Designing a nanobody against the lipoprotein Blc

The target, bacterial outer membrane lipoprotein Blc: MKKILQCIRYLALFTLPATLSGCLGYPAGVAPVSDFDINRYLGKWYEIARLDHPFERGLSEVTAEYSLREDDSVKVLNQGYSAADSEWESATGVARFVTGTDQGYLKVSFFGPFYGSYVVFELDHDNYEWAFVSGPNHDYLWLLSRSPHPDEALKARFVSTAKARGFDTTALIFVEHGALAPPSP

The starting binder, a 123-residue nanobody: DVQLVESGGGLVQPGGSLRLSCAASGFDVNKYTMGWFRQAPGKEREFIGAILWRTGATFYAVSVKGRFTISRDNSKNTLYLQMNSLRPEDTAVYYCAAKSADSTDIDVDSYYWGQGTLVTVSS

Structure prediction before any mutation:
């Protein structure tokens, strides 16, 4: 609560694009990976699982695509399909590193001075084929994969890991992929 | 053309309530994030909160959390700000703003802006 107040107040006082607040933090036991290489993390990721939030409620076919901007910040393109509206949705934001470019700890904004934490706490360091991502607290959790249909061993590892780190894995939504072709970015 | 028109401002006593409206036209609101800002005399513009239109997801500045509620009416393409438990420090010109969901520009000067509506909270 007080940390969120401090972040919002700083963002309102410092409206410069390059002065981004990263004070939203991350949950206990969810430390960012080290030796993170943004260049290997770029490109398209499929959202395989999530803890649901209003931003994604009712969406399937969810993907995220990351690319570098000229100022070395990261363009974030999120896409998903809303069956209720029979429409594709997209949102574009900007991510910036919080502590250093070799740490999997970023902050993402989709509107104005509001930033949320983006924490890679488990990563396939060999091939960058999958990642476990958290937000500022245990209500925010994602499994990302380069494949829309990763094997069951990965999903089981994700659930086991997330449970051990204090996430409510009974609330996980596993995202449907492959029924529709998303718009190209 | 894109147009945002705020209304509903006025004079209200401390502890009172007021509902602001922002009528949107000239764009597909479902492709936008829309939000509220305010600017008190002699102060910098302050973010209040925003909504991702399609999903209805909202987020708020801590200074107004629990007192202000953002909502939308899809049939009227209208964004609302319900302000409760108003205080003298809530006195400001209130602005509606919109950013295309597919834009990477987070500099608020690039957003579409309404002309503002004045809210005065005083005895």
């Amino acid at each position: 609560m007080k940390k969120i107040l401090q972040c919002i107040r700083y963002l309102a006082l410092f409206t410069l694009p390059a002065t981004l607040s990263g004070c939203l933090g991350y949950p206990a036991g969810v430390a960012p990976v080290s030796d993170f290489d943004i260049n290997r993390y770029l490109g398209k990721w499929y959202e395989i699982a999530r803890l649901d939030h209003p931003f994604e409620r009712g969406l399937s076919e969810v993907t995220a695509e990351y690319s570098l901007r000229e100022d070395d910040s990261v363009k974030v393109l999120n896409q998903g399909y809303s069956a209720a509206d029979s429409e594709w949705e997209s949102a574009t934001g900007v991510a910036r590193f919080v502590t250093g470019t070799d740490q999997g700890y970023l902050k993402v904004s989709f509107f104005g001075p509001f930033y949320g934490s983006y924490v890679v706490f488990e990563l396939d360091h060999d091939n960058y084929e999958w990642a476990f991502v958290s937000g500022p607290n245990h209500d925010y959790l994602w499994l990302l994969s380069r494949s829309p249909h990763p094997d069951e061993a990965l999903k089981a590892r994700f659930v086991s890991t997330a449970k051990a780190r204090g996430f409510d894995t009974t609330a996980l939504i596993f995202v449907e992929h492959g029924a529709l072709a998303p718009p190209s970015p | 053309d894109v147009q945002l028109v705020e209304s509903g401002g006025g004079l209200v006593q401390p502890g009172g309530s007021l509902r602001l409206s922002c009528a949107a036209s000239g764009f597909d609101v479902n492709k936008y994030t829309m939000g509220w800002f305010r600017q008190a005399p002699g102060k910098e513009r302050e973010f209040i909160g925003a909504i991702l239109w399609r999903t209805g997801a909202t987020f708020y500045a801590v200074s107004v959390k629990g007192r202000f509620t953002i909502s939308r009416d899809n049939s009227k393409n209208t964004l609302y700000l319900q302000m409760n438990s108003l205080r003298p420090e809530d006195t400001a010109v209130y602005y509606c703003a919109a950013k295309s969901a597919d834009s990477t520009d987070i500099d608020v000067d690039s957003y579409y802006w309404g002309q503002g509506t004045l809210v005065t909270v005083s005895s």

The site has an aromatic side, where target loops present F55, F110, F111 and F114, and a polar side, with acidic D85, E87 and E89 and strand residues such as R69 and T92. The starting nanobody surrounds target F111 with framework and CDR side chains, reaches the acids with CDR2, and lays CDR3 against target T92. Numbering is sequential along each chain and follows no antibody scheme.

Nothing here is measured: all structures and effects on binding are computed. Each mutant is made from, and compared with, the best design so far, called the incumbent.

Adding R54S to the binder should make binding no different. The CDR2 arginine forms salt bridges with target D85, E87 and E89, whereas serine hydrogen-bonds to E89 in a shifted pose. Those salt bridges apparently bring little net benefit, perhaps because charged groups must shed water to pair. The starting design remains the incumbent.

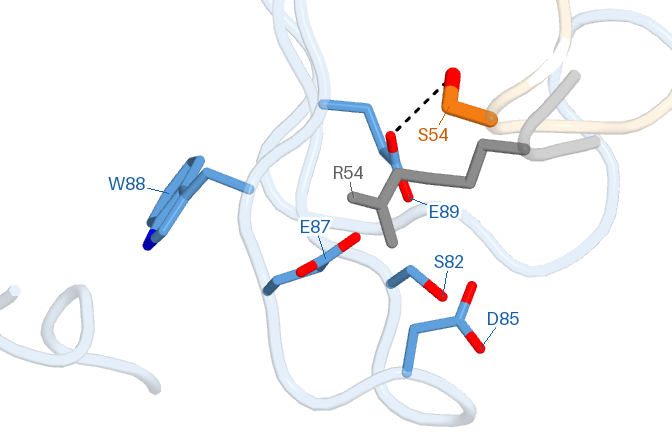
Binder mutation R54S, with the old side chain gray, the new one orange, and target residues including D85, E87 and E89 blue. In every panel, a dashed line is a polar contact in that particular model; only those that persist from model to model count as bonds in the text.

For the mutant combining R54S with I106V, predicted binding deteriorates. In the incumbent, R54 pairs with the target's acids and CDR3 residue I106 rests on target V94. The mutant cannot be placed reliably, so its contacts are unknown. Since R54S alone is neutral, suspicion falls on the shorter valine, by itself or in combination. Neither mutation is kept.

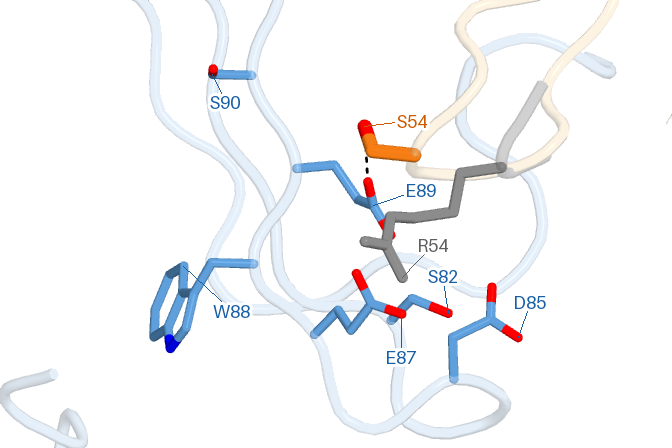
The R54S half of the pair, near target D85, E87, W88 and E89.

What K99S is expected to do to binding is reduce it. This CDR3 lysine hydrogen-bonds to the backbone of target T92 and F110 and lies against target F111. The serine mutant has no trustworthy pose, but serine is plausibly too short for either job. K99 stays.

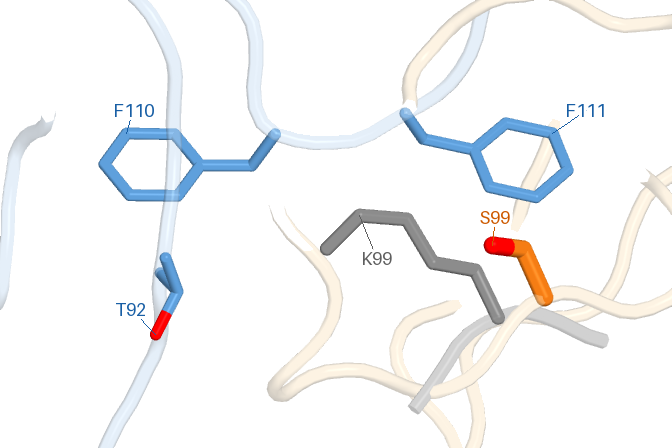
K99S beside target T92, F110 and F111.

With T33I in place, predicted binding rises. Threonine at this CDR1 position contacts target F111, and isoleucine reaches F110 as well. Exchanging a hydroxyl for more hydrocarbon probably suits these aromatic neighbours. The pose shifts and binder R54 loses its salt bridge to target E87, yet the balance is favorable, and the T33I mutant becomes the incumbent.

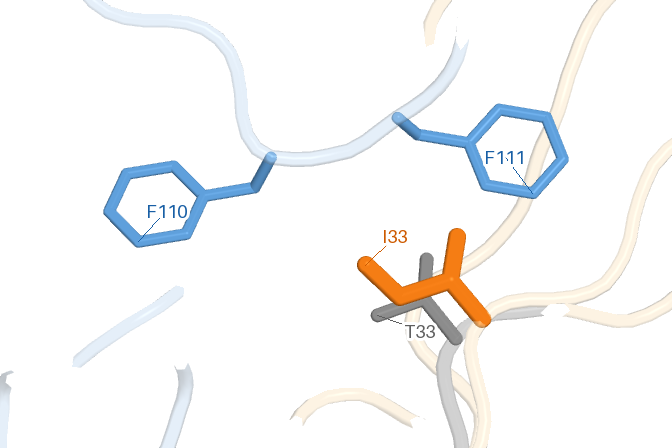
T33I beside target F110 and F111.

Versus the incumbent, the F59I mutant is predicted to be about an equally good binder. In CDR2, F59 touches target F55, F111 and F114. Isoleucine gives up F111 but holds F55 and F114, which appears to be enough. The incumbent keeps its phenylalanine.

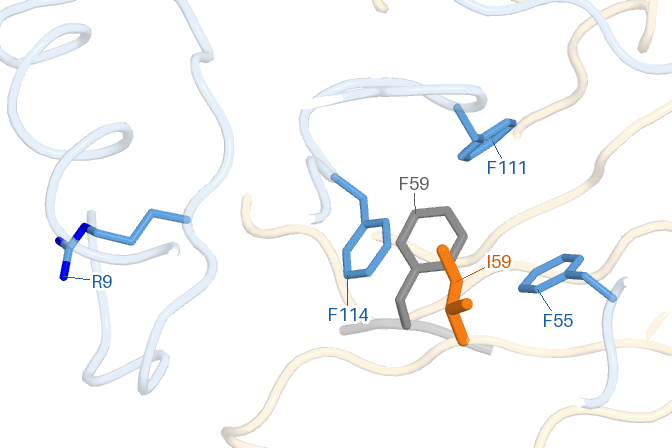
F59I among target F55, F111 and F114.

Compared with the incumbent, the binder carrying Y111H shows a loss of computed affinity. Both residues at this CDR3 position lie against target F111 and G112 and hydrogen-bond to the G112 backbone. The pose moves, and binder R54 even regains its salt bridge to target E87. The contacts do not explain the loss, and the tyrosine stays.

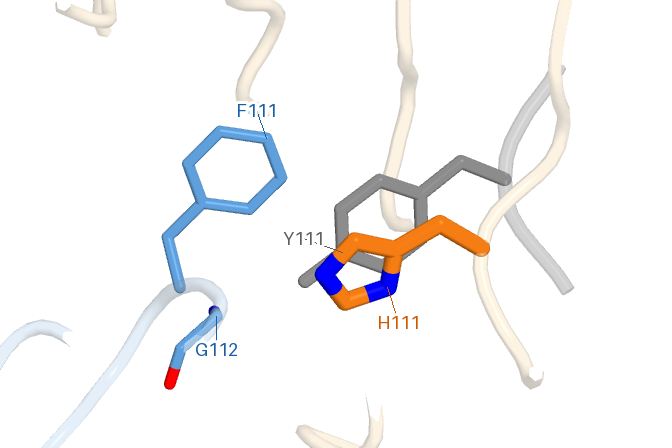
Binder Y111H next to target F111 and G112.

Adding G35N should make binding much weaker. G35, in CDR1, only grazes target F111, and the asparagine mutant finds no dependable placement. Glycine has no side chain, so one reasonable inference is that asparagine crowds the space for the target's ring or disturbs the nanobody's own packing. A residue with little contact can still matter, and G35 is retained.

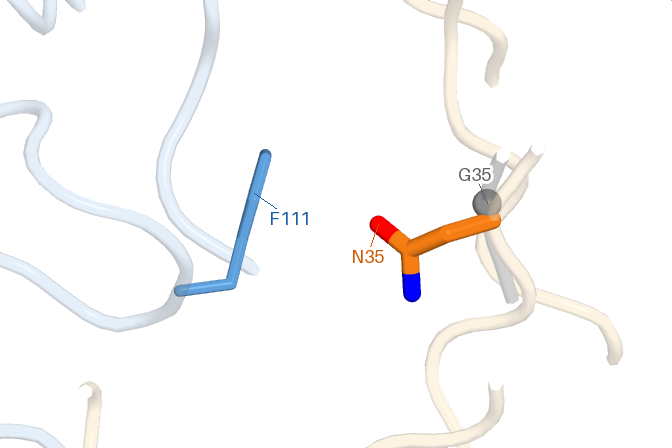
G35N with target F111.

For the mutant with K99Q and D102L, both in CDR3, modelled binding deteriorates sharply. In the incumbent, K99 bonds to the backbone of target F110 and leans on target F111, while D102 hydrogen-bonds to target S90 and, through its own backbone, to target T92. The mutant's pose is too uncertain to read. Removing both charges may undo this polar network, but the blame cannot be divided. Both mutations are dropped.

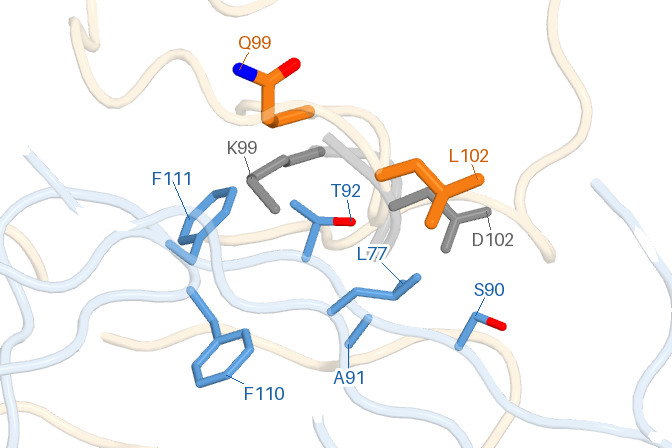
K99Q and D102L with target S90, T92, F110 and F111.

What S103D does to predicted binding is essentially nothing. The pose shifts, but serine and aspartate alike merely brush target T92. This CDR3 side chain seems too peripheral for the added charge to matter, and the incumbent stands.

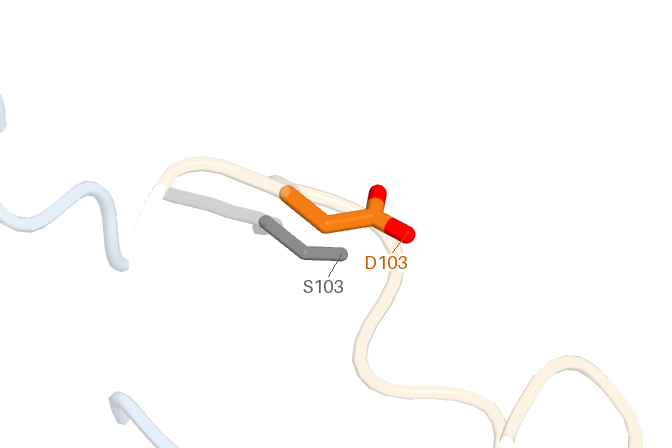
S103D, with no target residue near enough to be drawn.

With T104P in place, computed binding rises greatly. The CDR3 threonine hydrogen-bonds to target R69 and contacts target K75 and T92. Proline keeps the T92 contact and bonds to R69 through its backbone. As the pose adjusts, binder I106 reaches target S109, binder R54 recovers target E87, and binder Y111 loses its packing against target G112. Proline restricts the backbone, so it may hold the loop in a shape that fits these strands. T104P joins T33I in the incumbent.

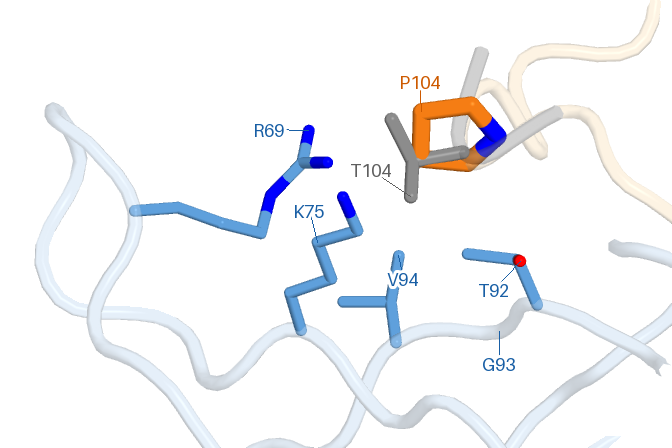
T104P with target R69, K75, T92 and V94.

Versus this incumbent, the R54S mutant is expected to bind about equally well. Salt bridges to target D85 and E87 give way to a serine hydrogen bond with target E89. The same result in two backgrounds strengthens the inference that this arginine is dispensable, though with no gain from replacing it, R54 stays.

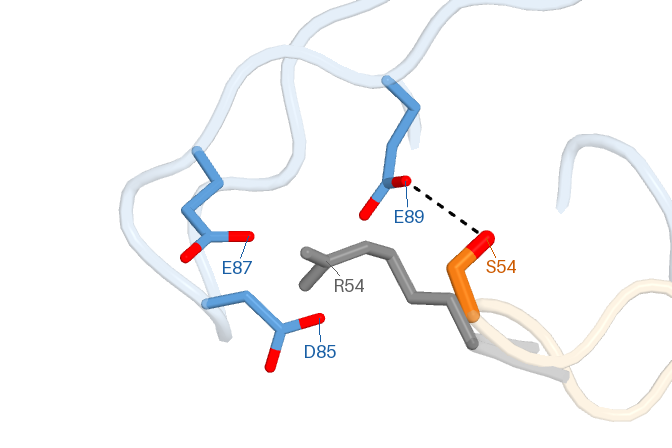
R54S facing target D85, E87 and E89.

Compared with the incumbent, the binder carrying P104F shows a large loss of predicted affinity. Phenylalanine contacts target K75 and T92, and its backbone bonds to T92 instead of target R69. The whole binder resettles: its K31, T55 and D102 gain contacts with target E87, P54 and S90 respectively, while its F37, R54 and K99 lose contacts with target P113, E87 and F110. A bulky ring apparently cannot substitute for proline's compact, constrained shape, so P104 remains.

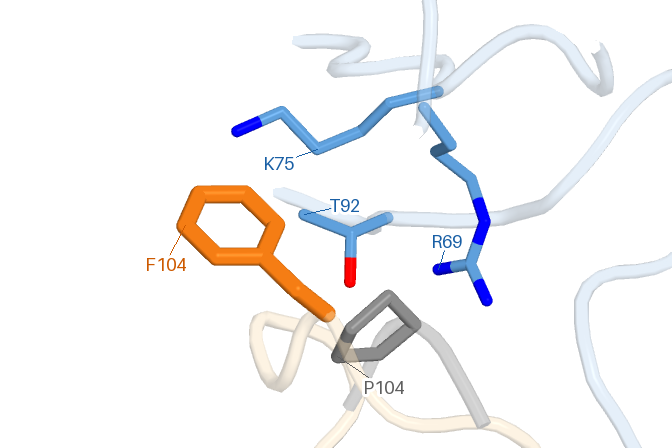
P104F with target R69, K75 and T92.

Adding T58D and Y111N together should make binding far weaker. In CDR2, T58 skims target F55, and aspartate makes no lasting contact. Binder Y111 rests on target F111 and bonds to the target G112 backbone, whereas asparagine hardly reaches F111. Losing the tyrosine is the likelier cause, in line with Y111H, but T58D is not tested separately. Neither is carried forward.

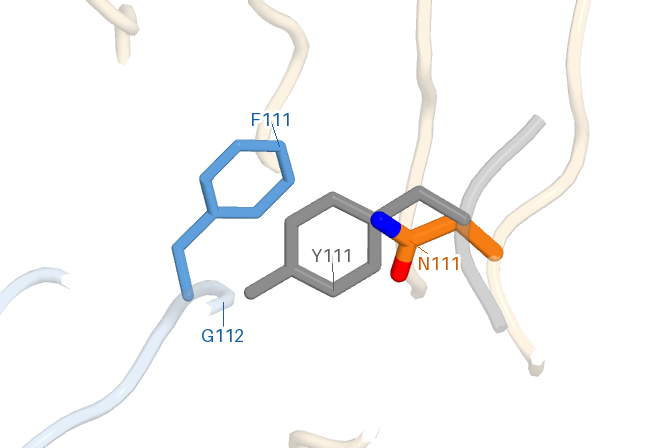
Binder Y111N next to target F111 and G112.

For the mutant with F59L and S103L, predicted binding deteriorates severely. Binder L59 keeps target F114 but loses target F55 and F111, while binder position 103 stays at the fringe of target T92. New contacts from binder A101 to target A91 and binder Y111 to target G112 do not compensate. The tolerated F59I preserves the F55 contact, so its loss may matter here, although S103L could contribute. The incumbent is unchanged.

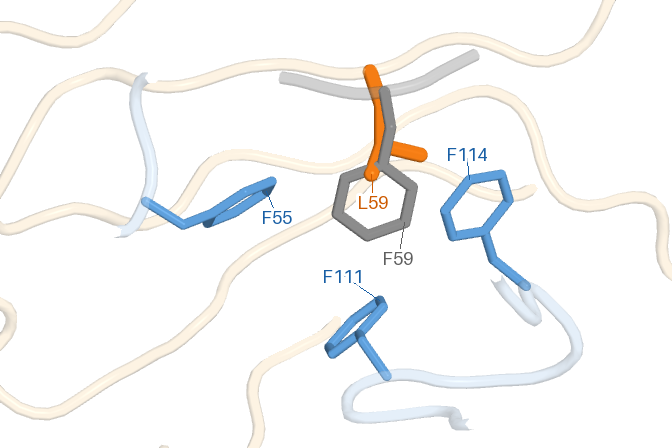
F59L among target F55, F111 and F114.

The expected effect of A97P is to reduce binding. At the base of CDR3, either residue makes only glancing contact with target F111. Farther along, binder K99 and P104 lose their packing against target F110 and T92 respectively, though binder K31 gains a salt bridge to target E87. Proline here may distort the start of the loop, and the alanine is kept.

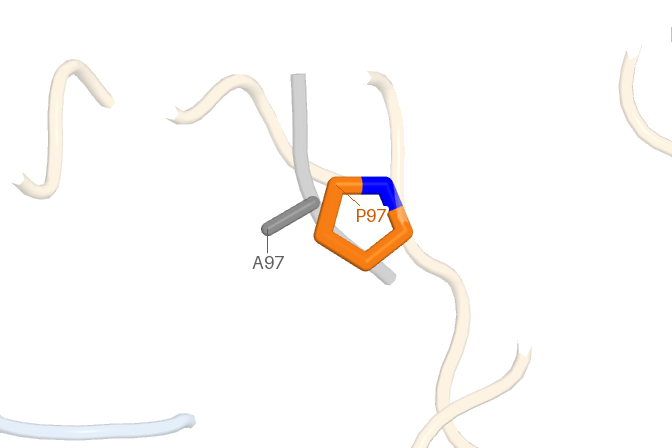
A97P, with no target residue close enough to show.

With A57I in place, modelled binding falls steeply. Both side chains at this CDR2 position sit against target P54 and F55. The losses appear elsewhere: binder I33 and K99 no longer press against target F110, and binder P104 loses its bond to target R69. Extra bulk in a snug spot may strain the rest of the interface. A57 stays.

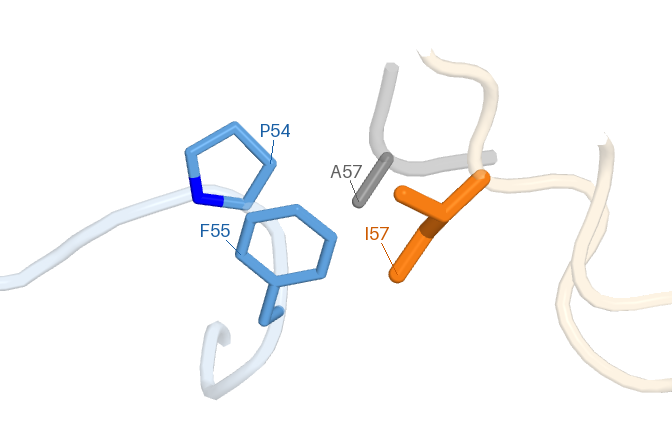
A57I against target P54 and F55.

Versus the incumbent, the mutant with T55R and S103Y is predicted to be the stronger binder. In CDR2, T55 scarcely meets target P54 and E89, but arginine forms salt bridges with target D85 and E89 and hydrogen-bonds to the backbone of target R57. Binder Y103, like the serine, only grazes target T92. Elsewhere, binder D102 trades its hydrogen bond with target S90 for packing and binder Y111 settles against target G112, while binder K99 and P104 lose packing against target F110 and T92. A long cation reaching the acidic patch is the plausible explanation, but neither mutation is isolated. Both are carried forward.

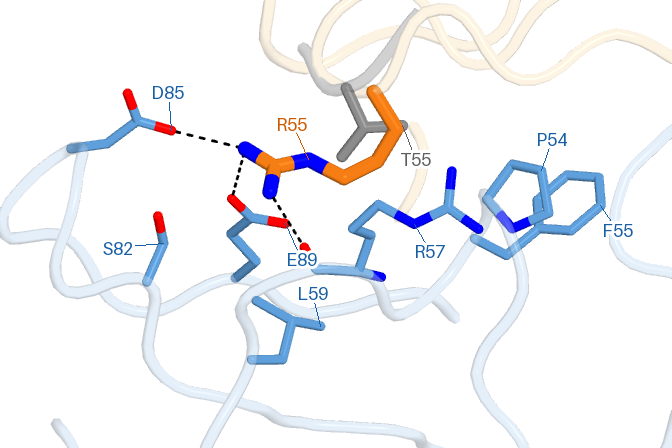
Binder T55R with target residues including P54, R57, D85 and E89.

The best design of the series carries T33I, T55R, S103Y and T104P. Its interface is modelled with confidence, and it is predicted to bind far better than the start.

Its sequence: DVQLVESGGGLVQPGGSLRLSCAASGFDVNKYIMGWFRQAPGKEREFIGAILWRRGATFYAVSVKGRFTISRDNSKNTLYLQMNSLRPEDTAVYYCAAKSADYPDIDVDSYYWGQGTLVTVSS

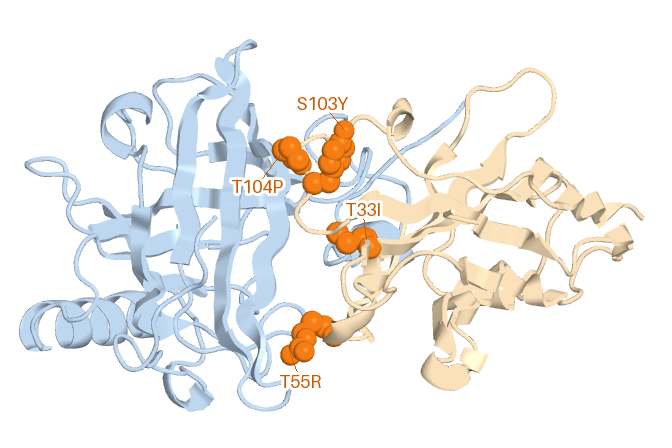
The final complex, with the target pale blue, the binder pale orange, and side chains that differ from the start as orange spheres.

The predictions favor a binder that encloses target F111 and its aromatic neighbours in a close-fitting hydrophobic surface. Binder I33, F37, F47, A50 and F59 supply it, with L52 and A57 against target F55 and I106 against target V94 and F110. Position 33 prefers isoleucine to threonine, and position 59 accepts phenylalanine or isoleucine. In CDR3, the favored residues are K99 and Y111, which combine packing with hydrogen bonds to the target's backbone, and proline at 104, in a stretch whose own backbone bonds to target T92 and R69.

Toward the acidic patch, the predictions favor arginine at binder position 55, at least alongside Y103, whereas position 54 does about as well with serine. They disfavor shortening binder K99 or Y111, putting proline at 97, and adding bulk where the fit seems close, as with asparagine at 35, isoleucine at 57 or phenylalanine at 104.